# Side-chain replacements in a nanobody against Arcve_1934

The target was the UPF0292 protein Arcve_1934 from Archaeoglobales.

Target sequence, possibly a single domain of the protein: MNLEEFFEFVEIIDELRVRAEEGAVIIVEGSKDVEALRELGVQGEILKASALPTPLIVDEVGAREVIILTDWDRRGEILEKDLVRKFSSWGITPDVRIRKRLFALISKEITSIENLSAYYFRVRDELGRKRI

Starting nanobody, numbered sequentially like the target: EVQLQESGGGLVQAGGSLRLSCAASGRTKSILVMGWFRQAPGKEREFVAEIRLGPDKEYYADSVKGRFTISRDNAKNTVYLQMNSLKPEDTAVYYCAADGLLYLFRAYWGQGTQVTVSS

Nothing reported here was measured; every structure and outcome is a computed prediction.

## The CDR1 and CDR2 loops

In round 1, the binder was changed by L32->E + V33->A + L102->T. What followed for predicted binding was a large impairment, and the variant could not be placed reliably. Binder L32 had rested against target L40 and Y120, whereas V33 and L102 had only grazed the target. Burying a carboxylate there was probably costly, although no replacement was tested alone.

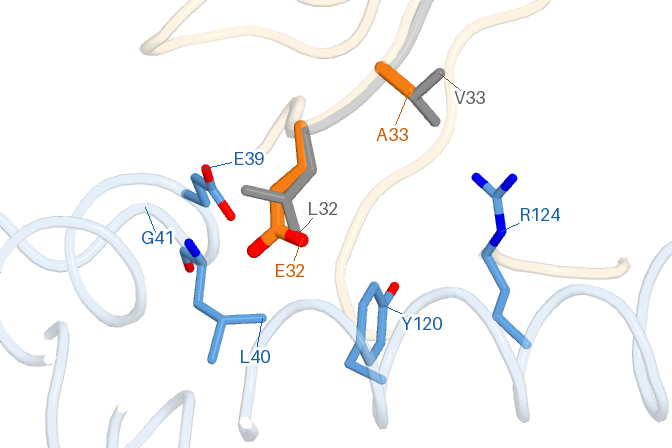
L32->E and V33->A laid onto the earlier pose, with old side chains gray, new ones orange, and target E39, L40, Y120 and R124 blue. Here and below, any dashes link polar atoms that lie close in one sampled model; only those that persist from model to model count as bonds in the text.

After R52->L in round 2, the binder showed a loss in predicted affinity relative to the starting design. The arginine had lain against target F121 and formed a salt bridge with D125, despite the nearby positive charge of target R124. Leucine gave no dependable pose, suggesting that a shorter, uncharged side chain could not do the same work.

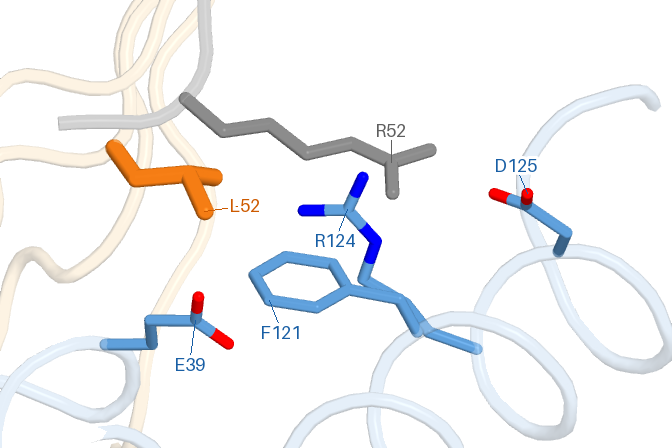
R52->L beside target E39, F121, R124 and D125.

Round 3 tried L53->W; modelled binding to the target rose. Both side chains merely brushed target E39, and binder L101 lost its contact with target Y120, so the contacts did not explain the gain. The W53 variant became the best design so far.

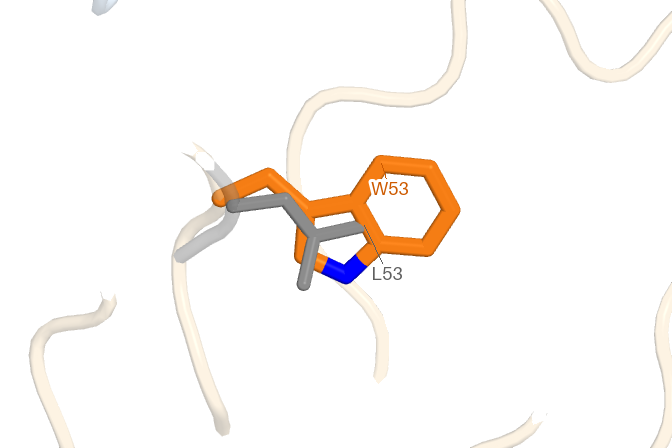
L53->W, with no target residue near enough to be drawn.

## CDR3 and the surrounding polar contacts

In round 4, the binder was changed by R52->N + L101->F + F105->Y. Predicted binding was severely impaired, and no reliable pose emerged. Binder L101 had sat against target V10, I13 and D14, and binder F105 among target L3, F6, F7, R124, L127, G128 and R131. Added bulk, a hydroxyl in a largely nonpolar site, or the loss of the R52 charge could each have been responsible.

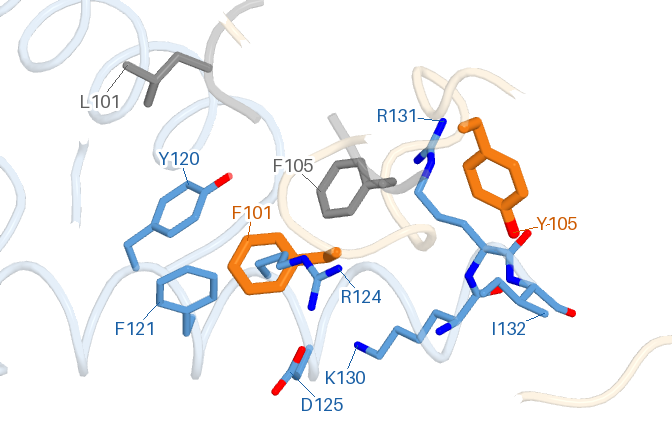
L101->F and F105->Y laid onto the earlier pose, near target Y120, F121, R124 and R131.

After F105->E in round 5, predicted affinity fell far below that of the best design so far. Glutamate kept no stable contact where the ring had nestled between target helices. The binder shifted: its L101 regained target Y120, but its K29 parted from target E21 and its L104 from target V10. The site evidently suited a hydrophobic ring better than a carboxylate, even with target arginines nearby.

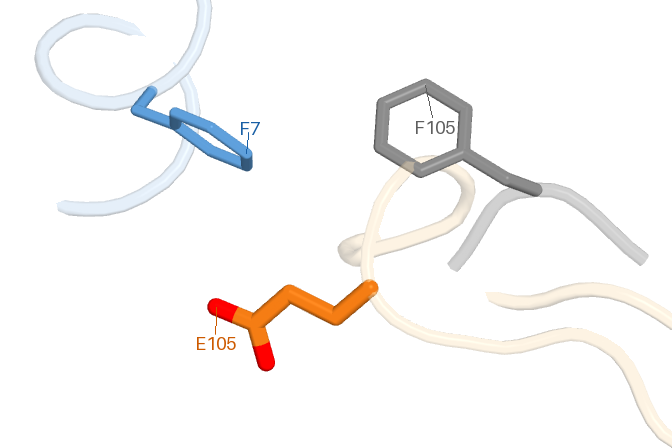
F105->E near target F7, with the old binder laid onto the new pose.

Round 6 tried K29->S; modelled binding dropped sharply. The lysine had formed a salt bridge with target E21, whereas the short, neutral serine scarcely reached target R17 and E21. Binder L101 again met target Y120, which apparently did not make up for the missing ion pair.

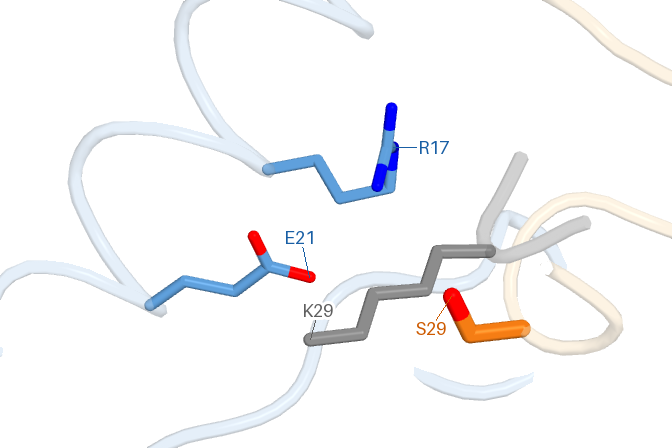
K29->S beside target R17 and E21.

## Around target R124 and E39

In round 7, the binder was changed by V33->T + G54->A + R106->Y. What followed was an enhancement of predicted binding, and all three replacements were carried forward. Binder R106 had held a positive charge close to target R124, which the neutral tyrosine touched only lightly. Binder T33 kept valine's packing against that arginine, and A54 made glancing contact with target R38 and E39. Relief of charge repulsion was a plausible cause, though the round did not isolate it.

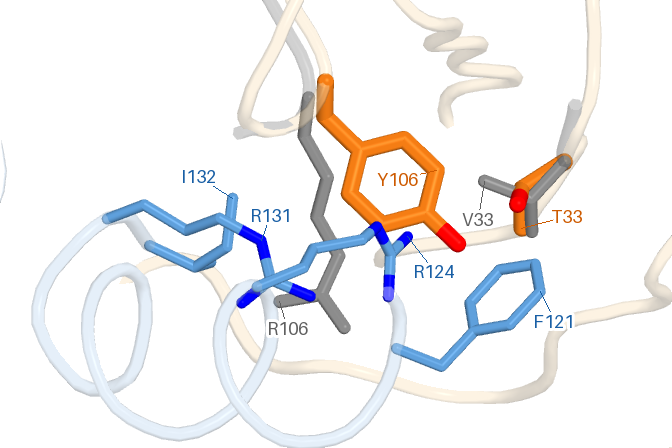
V33->T and R106->Y with target F121, R124, R131 and I132.

After M34->T + P55->S + Y103->D in round 8, the binder showed a gain in predicted affinity and became the best design so far. Where proline had simply leaned on target E39, the serine formed a hydrogen bond to it. Binder positions 34 and 103 had no lasting target contact before or after.

Elsewhere, binder T33 gained packing against target F121 and a hydrogen bond to R124. Binder R52 moved its salt bridge from target D125 to E39, and binder L104 lost target V10. Better polar pairing may have produced the gain, but no single replacement could be credited.

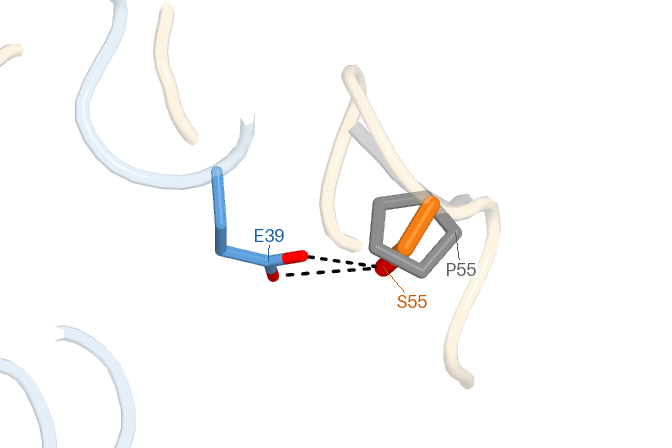
P55->S beside target E39.

## CDR3 against the target helices

Round 9 tried L101->W; modelled binding dropped steeply. Leucine had fitted against target V10, I13, D14 and Y120. Tryptophan left D14, reached target R17 and L40, and hydrogen-bonded to the L40 backbone, but the backbone of binder G100 lost its hydrogen bond to target Y120. The larger ring seemed to win its new contacts by unseating the loop.

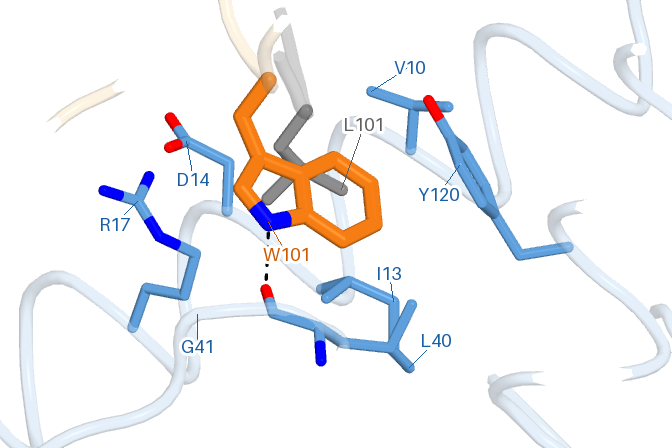
L101->W among target V10, I13, D14, R17, L40 and Y120.

In round 10, the binder was changed by R52->S + L101->K + L102->I. A large impairment of predicted binding followed, with no trustworthy pose. The replacements removed the arginine that paired with target E39, put a charge in place of the leucine facing target V10 and I13, and reshaped the side chain beside target D14. The first two looked the more damaging on chemical grounds.

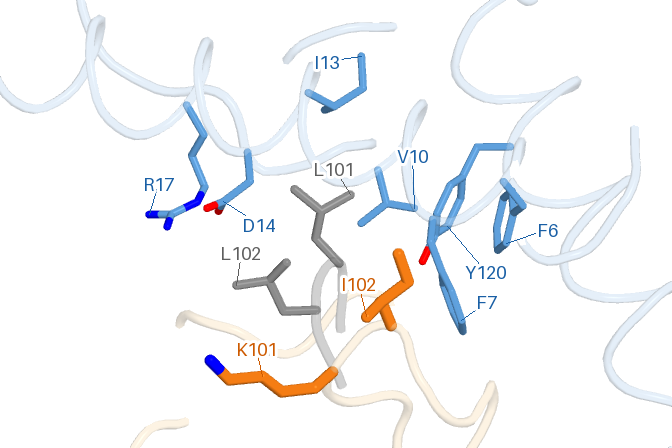
L101->K and L102->I laid onto the earlier pose, near target V10, I13, D14 and Y120.

After Y106->Q in round 11, the binder lost predicted affinity relative to the best design so far. The tyrosine had by then settled against target I132, while glutamine found no steady partner. Since both are neutral, the ring appeared to contribute packing of its own, beyond avoiding repulsion from target R124.

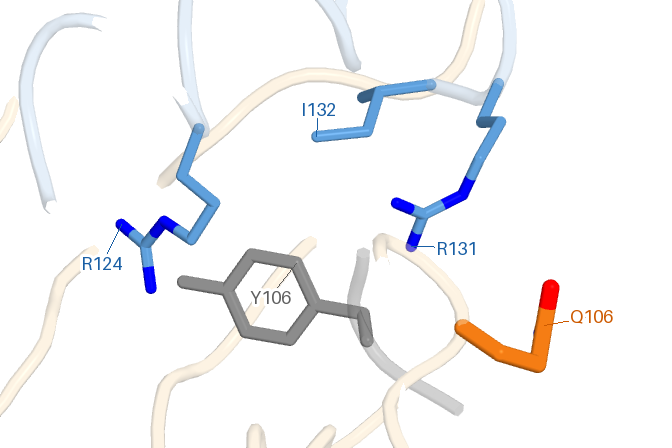
Y106->Q near target R124, R131 and I132.

Round 12 tried L101->P; modelled binding fell by a wide margin. Proline gave up target V10, I13, D14 and Y120 and met only R17. As with tryptophan, the hydrogen bond from binder G100 to target Y120 disappeared, and gains elsewhere, including a salt bridge from binder K57 to target E39, did not compensate. Leucine probably offered both a fitting size and a suitable backbone geometry.

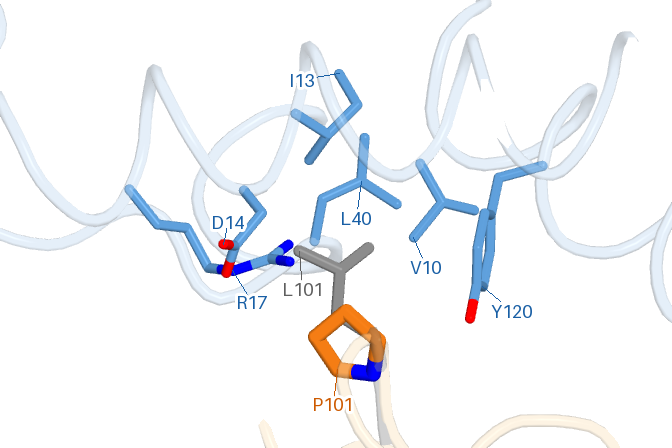
L101->P with target V10, I13, D14, R17 and Y120.

In round 13, the binder was changed by L32->D + S55->K + L101->W. Predicted binding was greatly impaired, and the pose was uncertain. W101 had already been unfavorable alone. Aspartate probably also suited target L40 and Y120 less well than leucine had, and any attraction between binder K55 and target E39, the serine's former partner, could not be assessed.

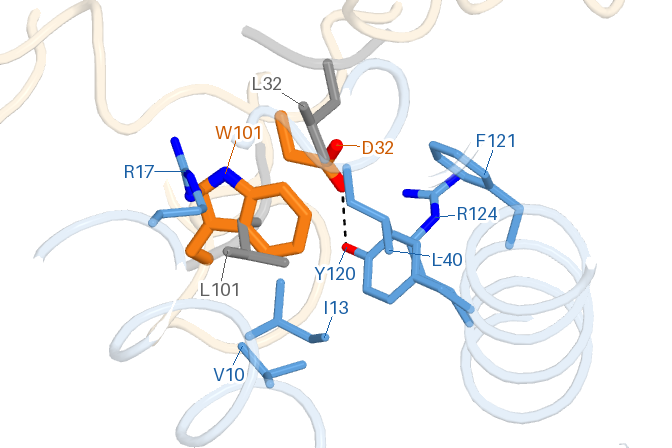
L101->W and L32->D with target V10, I13, R17, L40 and Y120.

## The face around target Y120 to I132

After S55->R + D99->W + F105->N in round 14, the binder showed a large loss in predicted affinity. Binder R55 exchanged serine's hydrogen bond for a salt bridge with target E39, and W99 lay against target Y120, F121 and R124. However, target R124 lost its salt bridges with binder D99 and E50 and its hydrogen bond with T33, while binder N105 kept almost none of the ring's packing. Either loss could have outweighed the new contacts.

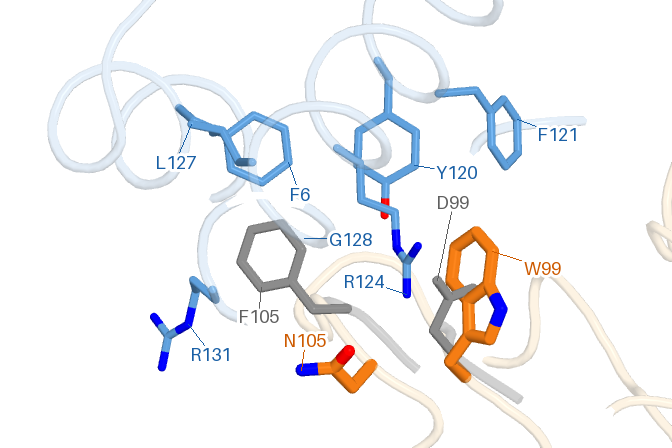
F105->N and D99->W with target F6, Y120, F121, R124 and L127.

Round 15 tried D99->Y + G100->S + L101->R; modelled binding dropped heavily. In a shifted pose, binder Y99 offered target R124 a hydrogen bond in place of a salt bridge, and S100 lacked glycine's backbone bond to target Y120. Binder R101 traded hydrophobic packing for an ion pair with target D14, close to the like charge of target R17. The disturbance seemed to spread to CDR1, where L32 lost target Y120 and T33 lost target F121 and R124.

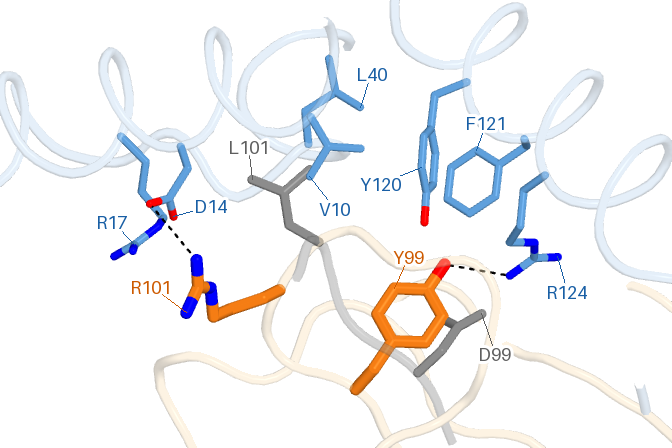
L101->R and D99->Y with target D14, R17, Y120 and R124.

In round 16, the binder was changed by R52->E + L104->T + F105->I. What followed was a severe impairment of predicted binding, without a credible pose. Glutamate reversed the charge that had paired with target E39, threonine shortened the side chain lying against target F6, F7 and Y120, and isoleucine replaced the aromatic ring. Each was a plausible liability, but their effects could not be separated.

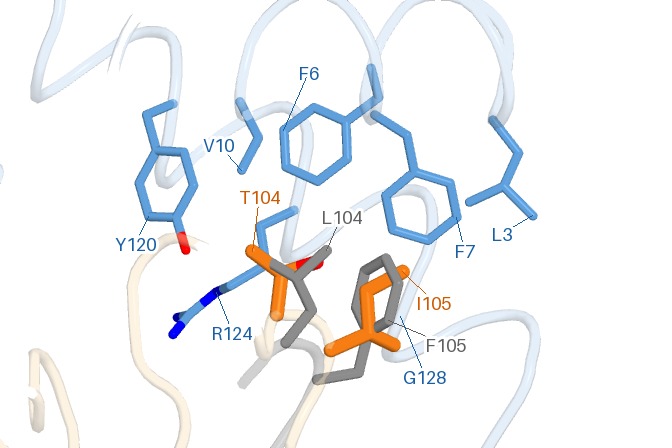
F105->I and L104->T with target L3, F6, F7, Y120 and R124.

After T33->V + L102->G + F105->L in round 17, predicted affinity was far below that of the best design so far. Valine stayed against target F121 and R124 but had no hydroxyl for a hydrogen bond, and glycine gave up the packing against target D14. Binder L105 met target R124, G128 and I132 but no longer L3, F6, L127 or R131. This hinted that hydrophobicity alone was insufficient at position 105, although the other replacements may have shared the blame.

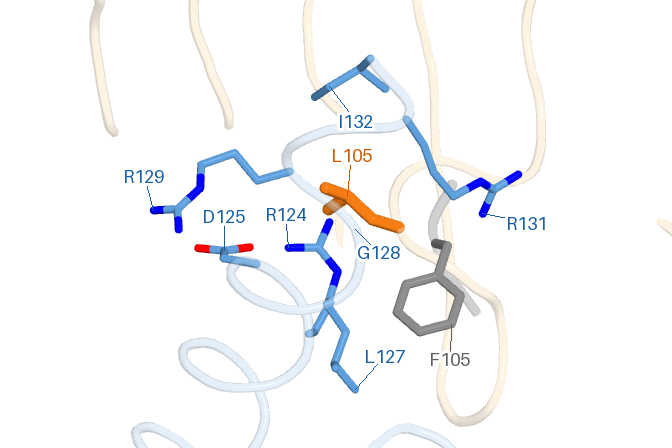
F105->L with target R124, L127, G128, R131 and I132.

## The interface as a whole

The best design overall came from round 8 and was predicted to bind far better than the starting nanobody. It carried V33->T + M34->T + L53->W + G54->A + P55->S + Y103->D + R106->Y.

Final sequence: EVQLQESGGGLVQAGGSLRLSCAASGRTKSILTTGWFRQAPGKEREFVAEIRWASDKEYYADSVKGRFTISRDNAKNTVYLQMNSLKPEDTAVYYCAADGLLDLFYAYWGQGTQVTVSS

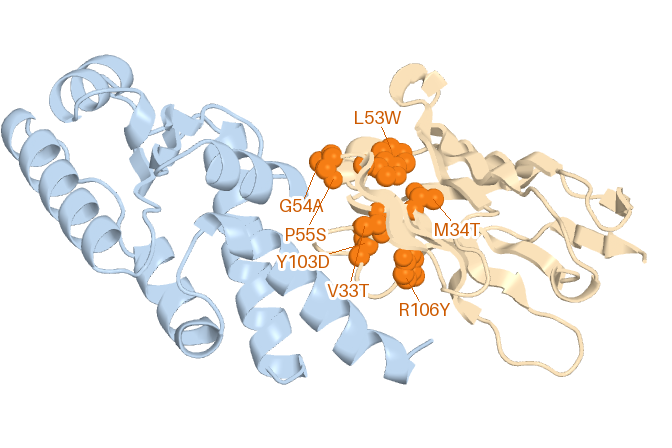
The final complex, with the target pale blue, the binder pale orange and side chains that differ from the start as orange spheres.

The predictions favored a hydrophobic CDR3 of closely matched shape. The clearest cases were leucine at binder position 101, against target V10, I13 and Y120, and phenylalanine at 105, against target L3, F6 and L127. Tyrosine was preferred to glutamine at 106, beside target I132. Binder L32 and L104 extended the nonpolar surface and G100 bonded through its backbone to target Y120, though these were altered only in combination.

Around that core, the favored binder met target R124 with acidic E50 and D99 and the hydroxyl of T33, and target E39 with R52 and S55. Lysine was preferred to serine at 29 and tryptophan to leucine at 53, although neither was among the final design's main contacts. The predictions argued against charges at binder positions 32, 101 and 105, against tryptophan or proline at 101, and against giving up R52, the F105 ring or the acidic partners of target R124.